The target is a bacterial CRM domain-containing protein, possibly just one domain of it.

Target sequence: MLTGKQKRFLRAQANVLRPLMQIGKNELTDNFLKQLLPALEKRELIKISILQNTDLTPKQVAQWLVDQNLDLEVPQTIGHSLLVYRPASKEKYQVISKKVQAI

Starting binder sequence: MSAEEAGREFNELGEKFDIDVNLDVDENGKVRHLQVIVGDDDPDAKEIEIEIRNAEEFREKLEELRDRFRDEHGVELPEEFLEELDEIMERQFQ

This is the structural model for those sequences.
Amino acid sequence: MLTGKQKRFLRAQANVLRPLMQIGKNELTDNFLKQLLPALEKRELIKISILQNTDLTPKQVAQWLVDQNLDLEVPQTIGHSLLVYRPASKEKYQVISKKVQAI
Amino acid sequence: MSAEEAGREFNELGEKFDIDVNLDVDENGKVRHLQVIVGDDDPDAKEIEIEIRNAEEFREKLEELRDRFRDEHGVELPEEFLEELDEIMERQFQ
Repeated sequence: MLTGKQKRFLRAQANVLRPLMQIGKNELTDNFLKQLLPALEKRELIKISILQNTDLTPKQVAQWLVDQNLDLEVPQTIGHSLLVYRPASKEKYQVISKKVQAI
Repeated sequence: MSAEEAGREFNELGEKFDIDVNLDVDENGKVRHLQVIVGDDDPDAKEIEIEIRNAEEFREKLEELRDRFRDEHGVELPEEFLEELDEIMERQFQ
């Protein structure tokens, strides 16, 4: 579980991130997770944008992701975007998570 | 300004004032939303989110942010916070 200082750090790092992935109508699916999880393993911190062709909100997508019980966190929702964090399992990808752990 | 350096500046700003600054940046690197939260992890946290259409209106939007925190939450954002935020935004997003 992330502390408030750790979440602030992640949000601050994310302020210059462009969205890596997009999600639209009917894309809260296992296929989306199959794309998301490998990307999270390599990057640990990903910004997802929600296409404006749907009524999904960032908070609804965040809740759905948390409900999947995949050891991921959503430290930021803003505008049409959400920030997703999952520490990498492979040490070679543990860059942001190492910084988070030092806080 | 590098991405790592910008992240550090935003984090230091947030730690200094206990105010979180969140940005939504589009695929072209343009800031589209600014969200500011006072009292992070507090059940009574105060939050304002403002849409930004272009860089030219950014300083106008900072004044709107100040007014909305005062009017909606009774919170006066420190002038030094607004000045430092403006400086980071200018360096990072021009």

The structures here, and everything concluded about binding, are computed rather than measured.

## Variant 1: Gly7

Is predicted binding worse or better with glutamine in place of the binder's Gly7?

Result: Worse. The starting design remains the running best. Gly7, in the binder's first helix, hydrogen-bonds through its backbone to the target's Gln13. Glutamine instead rests against Gln13 and bonds to the backbone of the target's Ala12. A long side chain may crowd a spot where glycine lets the helices approach closely.

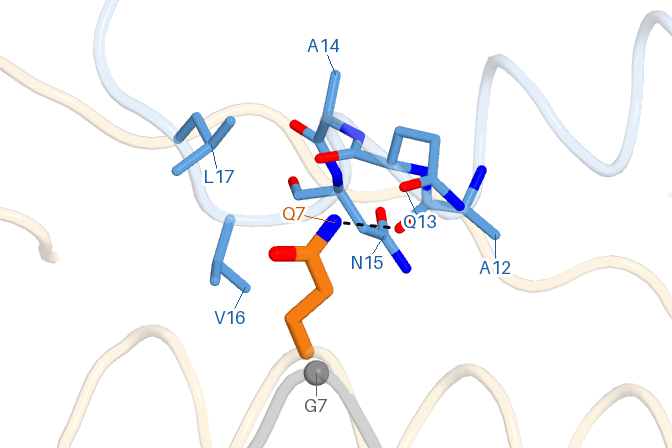
Glutamine (orange) in place of Gly7 (gray) near the target's Ala12, Gln13 and Asn15 (blue), with the old binder laid onto the new pose. Throughout, dashed lines are the polar contacts of just the one model drawn; the text follows the consensus of the predictions, so the two can differ.

## Variant 2: Leu34

What verdict would you give phenylalanine in place of the binder's Leu34?

Result: Neutral; predicted binding is about flat, and leucine stays. Both side chains, on the binder's second strand, only graze the target's Ile78. The aromatic ring finds no additional target surface to cover.

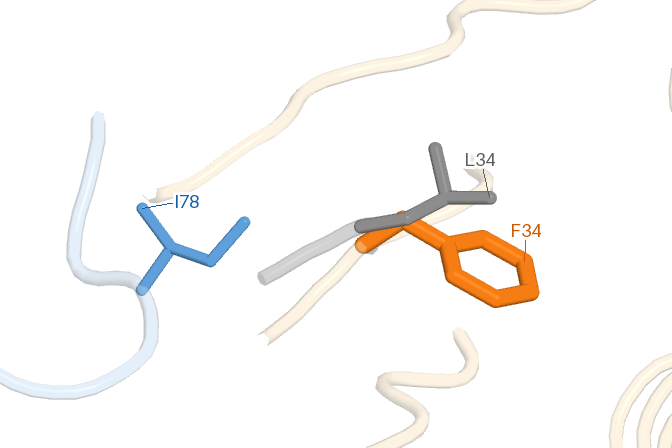
Phenylalanine in place of Leu34, with the target's Ile78.

## Variant 3: Asn11

With leucine in place of the binder's Asn11, does predicted binding go down?

Result: Yes, it goes down, so asparagine stays. Asn11, in the first helix, lies against the target's Phe9. Leucine keeps that contact and adds the target's Arg8, while the binder's Ala6 meets the target's Val16. These gains do not explain the decline, though a polar amide may suit this partly charged surface better.

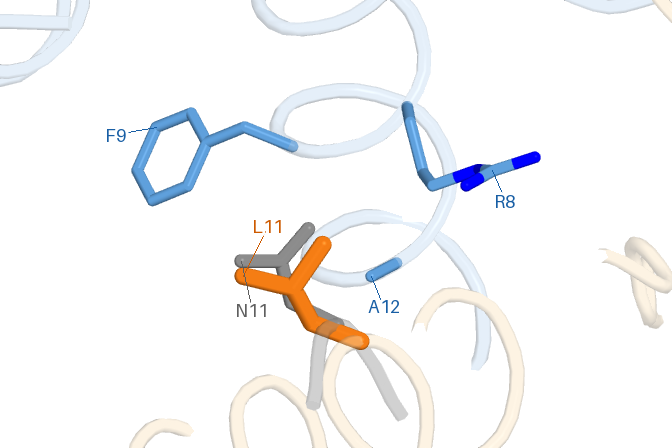
Leucine in place of Asn11, with the target's Arg8, Phe9 and Ala12.

## Variant 4: Asp18

Is modelled binding worse or better with tyrosine in place of the binder's Asp18?

Result: Much worse, and the mutation is dropped. Asp18, in a loop, forms a salt bridge with the target's Arg8. Tyrosine lies against the target's Gly4 and Arg8 but has no charge to offer.

The binder settles into a different position, losing the backbone hydrogen bonds from its Gly14 to the target's Arg8 and from its Val21 and Leu23 to the target's Asn15. Its Asp41 and Glu47 gain salt bridges with the target's Lys5 and Arg11, respectively, but these apparently cannot compensate.

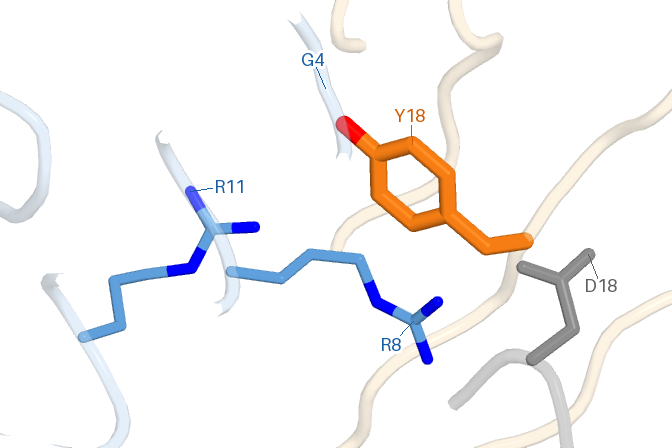
Tyrosine in place of Asp18, with the target's Gly4, Arg8 and Arg11.

## Variant 5: Glu49

How would you judge arginine in place of the binder's Glu49?

Result: Unfavourable; predicted binding goes down, and glutamate stays. Glu49, on the third strand, touches the target's Ile78 and hydrogen-bonds to the backbone of its Gly79. Arginine does neither, and brings a positive charge near the target's Lys59, which may add repulsion. The binder's Gln35 also loses its bond to the backbone of the target's Thr77.

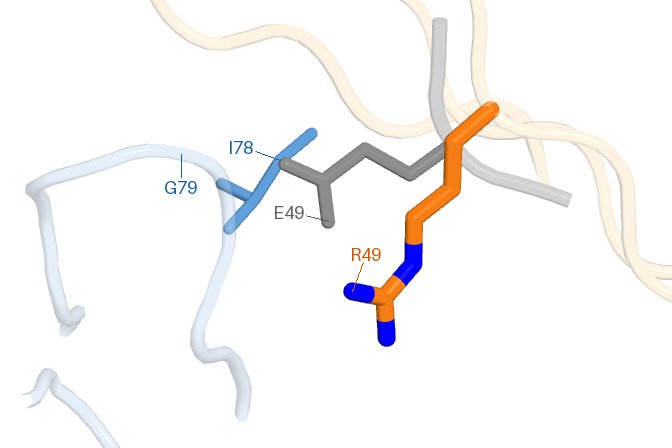
Arginine in place of Glu49, with the target's Ile78 and Gly79.

## Variant 6: Gln92

Does computed binding fall with glutamate in place of the binder's Gln92?

Result: No, it stays roughly level, and the running best is unchanged. Gln92, in the third helix, leans on the target's Val16, whereas glutamate makes no lasting contact with the target. That contact therefore seems dispensable.

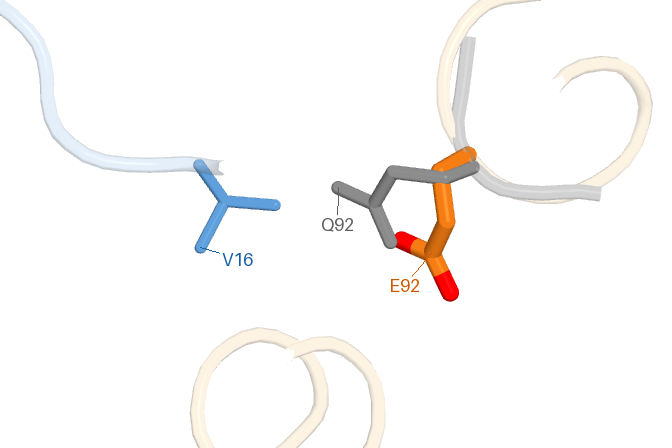
Glutamate in place of Gln92, with the target's Val16.

## Variant 7: Gly14

Is predicted binding worse or better with proline in place of the binder's Gly14?

Result: Far worse, so glycine stays. Gly14, in the first helix, hydrogen-bonds through its backbone to the target's Arg8. Proline touches Arg8 but loses the bond. Its rigid ring also tends to distort helices, so the damage may extend to the binder's own shape.

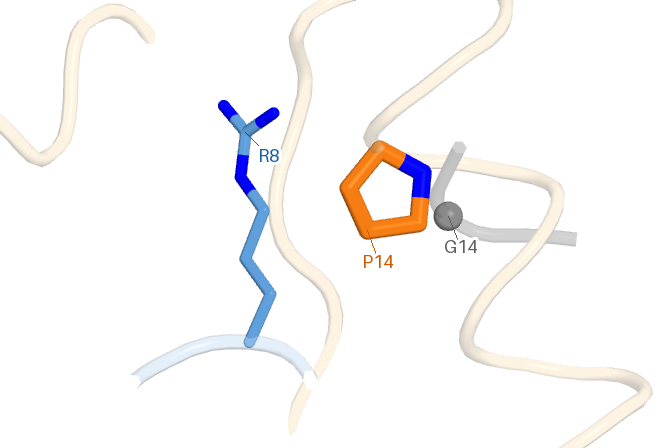
Proline in place of Gly14, with the target's Arg8.

## Variant 8: Gln35

What is your verdict on tyrosine in place of the binder's Gln35?

Result: Strongly unfavourable; predicted binding drops sharply, and glutamine stays. Gln35, on the second strand, lies against the target's Ile78 and hydrogen-bonds to the backbone of its Thr77. Tyrosine keeps only the Ile78 contact. The lost bond need not be the cause, since a bulky, stiff ring may simply fit poorly against this target strand.

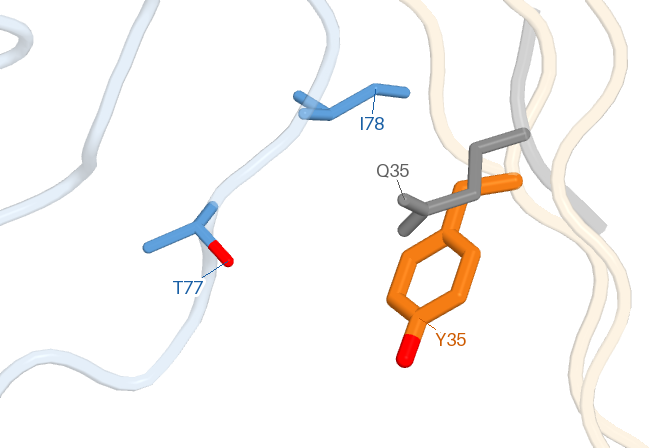
Tyrosine in place of Gln35, with the target's Thr77 and Ile78.

## Variant 9: Asp41

With glutamate in place of the binder's Asp41, does modelled binding go down?

Result: No, it holds about level, and aspartate stays. This loop residue only brushes the target's Gly4. The longer glutamate reaches the target's Lys5, but forms no salt bridge with it and brings no evident benefit.

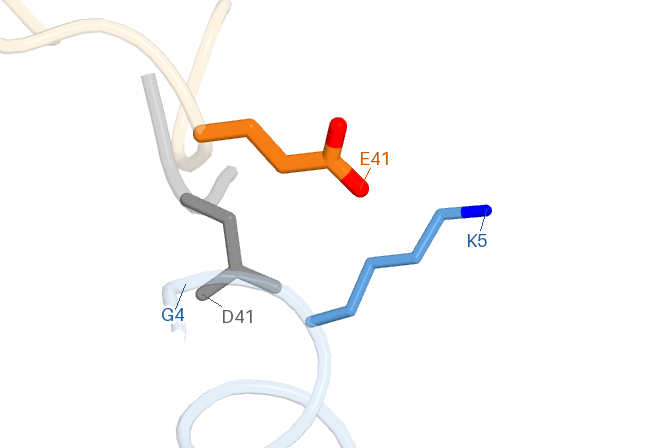
Glutamate in place of Asp41 near the target's Gly4 and Lys5, with the old binder laid onto the new pose.

## Variant 10: Gln35

Is predicted binding worse or better with glutamate in place of the binder's Gln35?

Result: Neither; it is essentially unchanged, and glutamine stays. Like tyrosine, glutamate keeps the contact with the target's Ile78 and loses the bond to the Thr77 backbone. Unlike tyrosine, it has nearly the shape of glutamine. The comparison suggests that size and shape matter more here than that hydrogen bond.

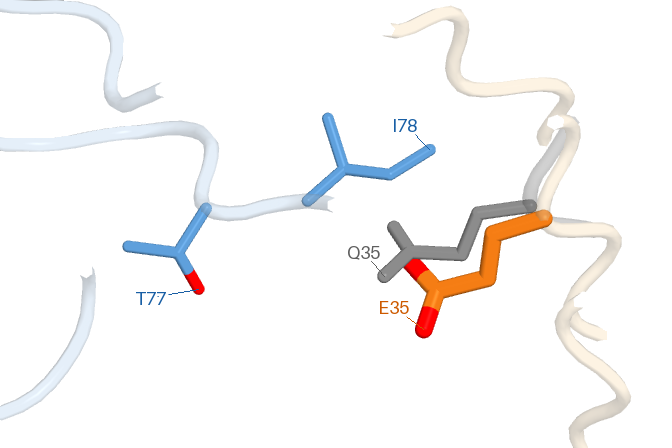
Glutamate in place of Gln35, with the target's Thr77 and Ile78.

## Variant 11: Glu49

What verdict would you give tryptophan in place of the binder's Glu49?

Result: Unfavourable; computed binding goes down, and the mutation is set aside. Tryptophan still touches the target's Ile78 but loses the bond to the Gly79 backbone, and the binder's Gln35 again lets go of the target's Thr77. The binder's Glu4 and Asp40 gain contacts with the target's Val16 and Lys5, respectively, without rescuing it. Arginine and tryptophan both forfeit the Gly79 bond, which suggests that this site prefers a hydrogen-bond acceptor such as a carboxylate.

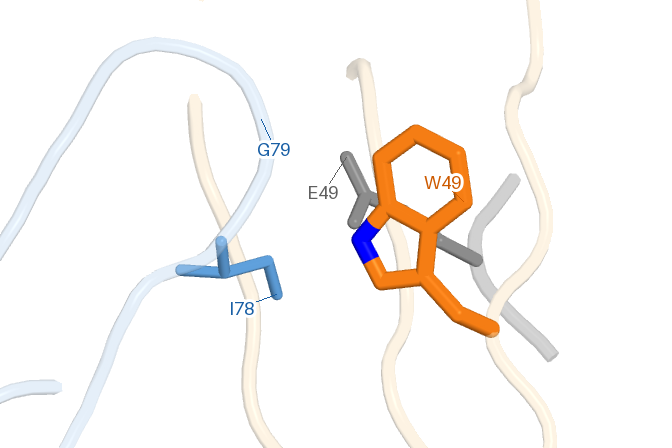
Tryptophan in place of Glu49, with the target's Ile78 and Gly79.

## Variant 12: Asp20

Does predicted binding go down with arginine in place of the binder's Asp20?

Result: Yes, steeply, so aspartate stays. Asp20, on the first strand, rests against the target's Arg8 and forms salt bridges with both Arg8 and Arg11. Arginine gives these up and touches the target's Ala12 instead, and the binder's Gly14 loses its bond to Arg8.

New contacts appear, including a salt bridge from the binder's Asp41 to Arg8. They probably cannot offset a positive charge placed beside the target's arginines.

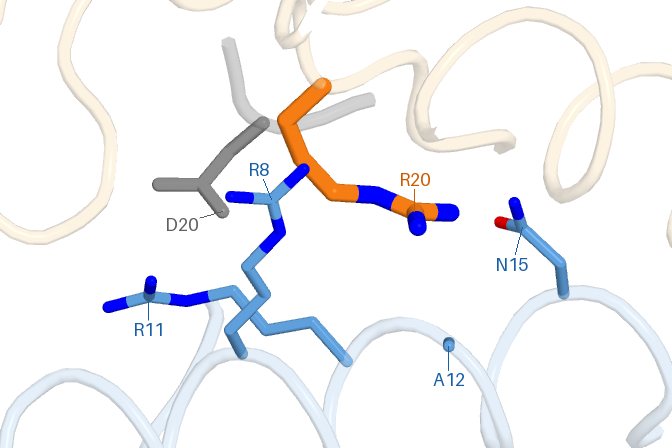
Arginine in place of Asp20, with the target's Arg8, Arg11, Ala12 and Asn15.

## Variant 13: Glu4

Is modelled binding worse or better with aspartate in place of the binder's Glu4?

Result: Neither; it is about the same, and glutamate stays. Glu4, early in the first helix, forms a salt bridge with the target's Lys99. The shorter aspartate only skims the target's Gln13 and Lys99, so this bridge appears to contribute little.

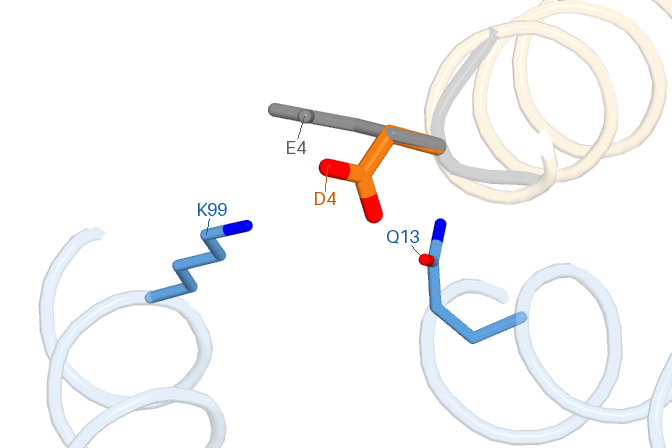
Aspartate in place of Glu4, with the target's Gln13 and Lys99.

## Variant 14: Asp20

How would you rate tryptophan in place of the binder's Asp20?

Result: Unfavourable; predicted binding goes down, and aspartate stays. Tryptophan lies against the target's Arg8 but cannot form aspartate's salt bridges. The binder's Gly14 and Asp18 lose their links to Arg8, although its Asp41 gains one, and its Gln35 loses the bond to the target's Thr77. The penalty is smaller than with arginine, consistent with removing a helpful charge being less costly than reversing it.

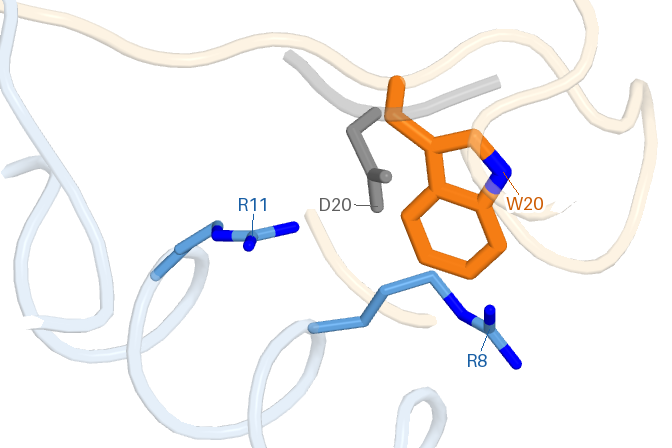
Tryptophan in place of Asp20, with the target's Arg8 and Arg11.

## Variant 15: Glu64

With alanine in place of the binder's Glu64, does predicted binding go down?

Result: No, it goes up instead, and this variant becomes the running best. Position 64, in the second helix, has no persistent target contact before or after. Elsewhere, the binder's Glu4 gains a contact with the target's Val16, its Asn11 with the target's Asn15, and its Asp24 with the target's Gly79.

The effect seems indirect. Alanine favours helices and might steady the fold, but the contacts do not establish the cause.

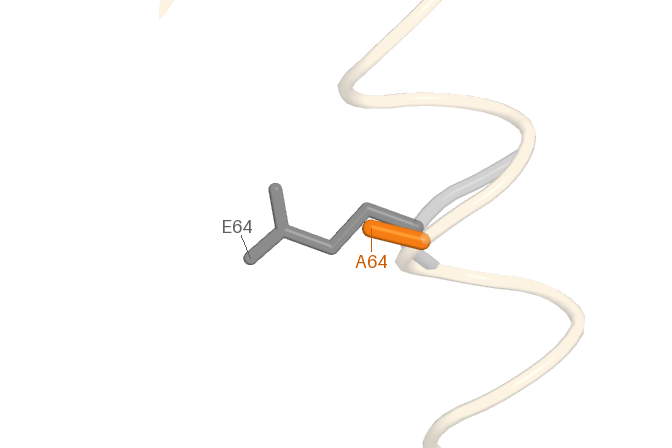
Alanine in place of Glu64, with the old binder laid onto the new pose and no target residue near enough to draw.

## Variant 16: Asp42

Is computed binding worse or better with glutamate in place of the binder's Asp42?

Result: Worse, so the Ala64 design remains the running best. Asp42, in a loop, only grazes the target's Lys7, and glutamate has no consistent target contact. Contacts are gained elsewhere, including hydrogen bonds from the binder's Ile19 backbone to the target's Arg8 and from its Asn22 to the target's Gln76. The contacts leave the decline unexplained.

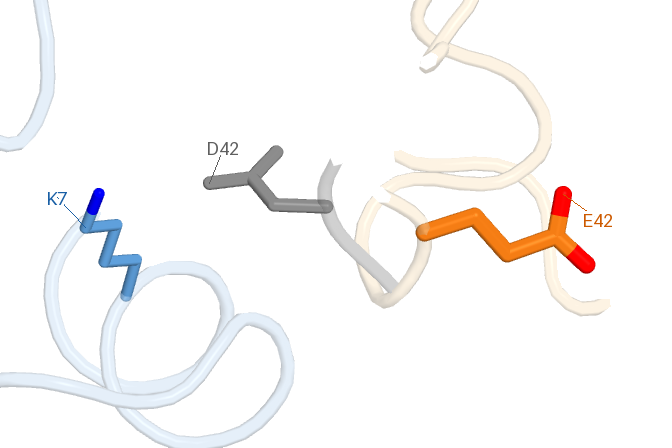
Glutamate in place of Asp42, with the target's Lys7.

## Variant 17: Leu23

What verdict would you give glutamine in place of the binder's Leu23?

Result: Favourable; predicted binding goes up, and Gln23 joins Ala64 in the running best. Leu23, on the first strand, rests against the target's Asn15 and hydrogen-bonds to it through its own backbone. Glutamine keeps that bond and adds one from its side chain to the backbone of Asn15. The gain plausibly comes from giving that polar backbone a partner, which leucine's hydrocarbon side chain cannot do.

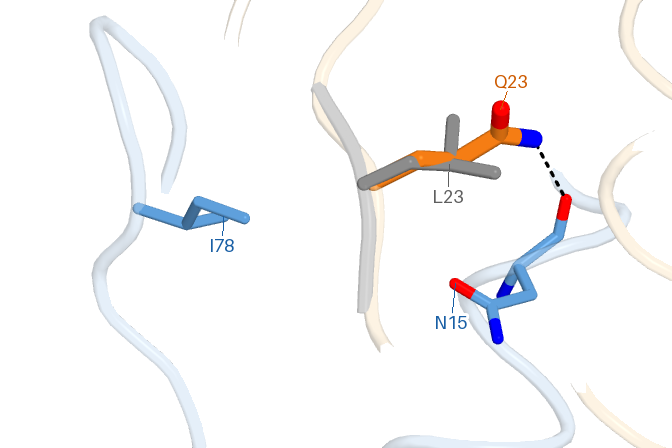
Glutamine in place of Leu23, with the target's Asn15 and Ile78.

## Variant 18: Asp20

Does modelled binding fall with glutamate in place of the binder's Asp20?

Result: No, it stays about level, and aspartate is kept. In the running best, Asp20 touches the target's Arg8 and forms a salt bridge with its Arg11. Glutamate preserves both and also lies against Arg11. Meanwhile, the binder's Asn22 and Ile37 lose contact with Arg11, and its Asp40 with the target's Lys5. Set beside arginine and tryptophan, this suggests that negative charge matters more here than exact length.

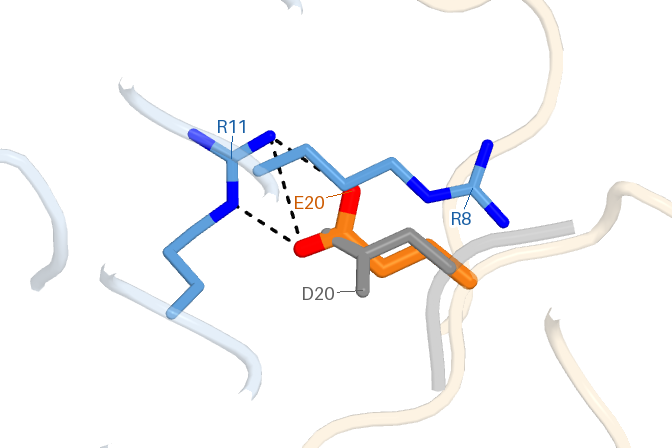
Glutamate in place of Asp20, with the target's Arg8 and Arg11.

## Variant 19: Phe10

Is predicted binding worse or better with leucine in place of the binder's Phe10?

Result: Worse, so phenylalanine stays. In the running best, Phe10 in the first helix only brushes the target's Asn15, and leucine does the same. Target contacts offer no explanation, though the larger ring may support the binder's own core.

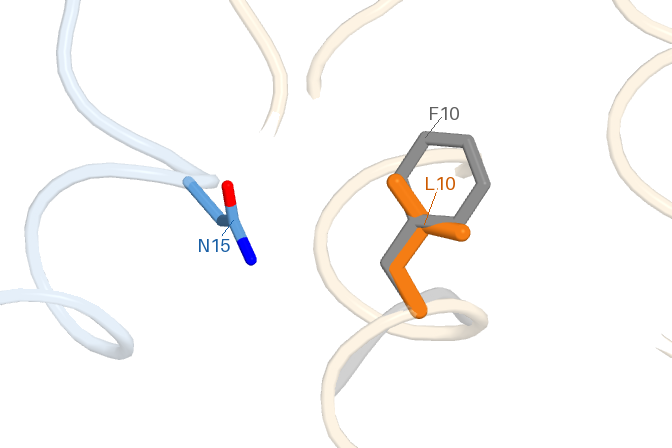
Leucine in place of Phe10, with the target's Asn15.

## The best design

The overall best carries alanine in place of Glu64 and glutamine in place of Leu23. Its interface is modelled with confidence, and it is predicted to bind far better than the starting design.

Final binder sequence: MSAEEAGREFNELGEKFDIDVNQDVDENGKVRHLQVIVGDDDPDAKEIEIEIRNAEEFREKLEALRDRFRDEHGVELPEEFLEELDEIMERQFQ

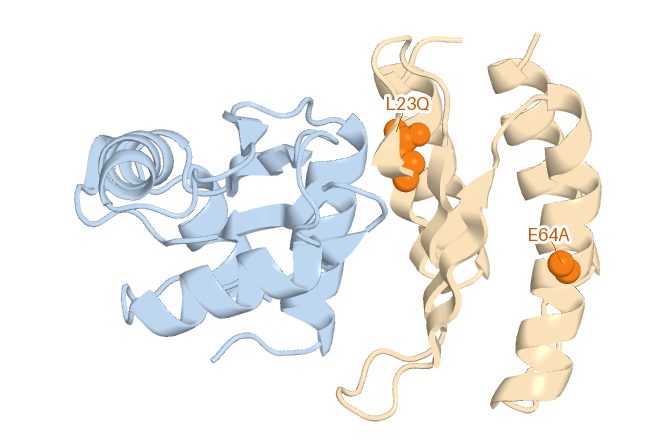
The whole final complex, with the target pale blue, the binder pale orange and the side chains that differ from the start as orange spheres.

## What does this target want from a binder?

The predictions favour acidic side chains facing the target's helical Arg8 and Arg11. The binder's Asp18 and Asp40 pair with Arg8, and Asp20 pairs with Arg11, where glutamate does about as well. Along the same target helix, they favour keeping the binder's Gly7, Asn11 and Gly14. The target's Asn15 takes hydrogen bonds from the binder's Asn11, the backbone of Val21, and both the backbone and side chain of Gln23.

Around the target's Thr77 to Ser81, the predictions favour polar side chains that can lie against Ile78 and bond to nearby backbone. These include glutamate at binder position 49 and glutamine at 35, where glutamate is also tolerated. The binder's Asp24 and His33 contact this patch too, but are untested. Phe10, Asp42 and Ala64 are also favoured, despite little or no target contact.

The changes to avoid, according to the predictions, are positive charge at binder positions 20 and 49, aromatic rings at 18, 20, 35 and 49, and proline at 14. Extra contacts alone are a poor guide: the models mostly favour matching charge, well-placed hydrogen bonds and side chains that fit the available space.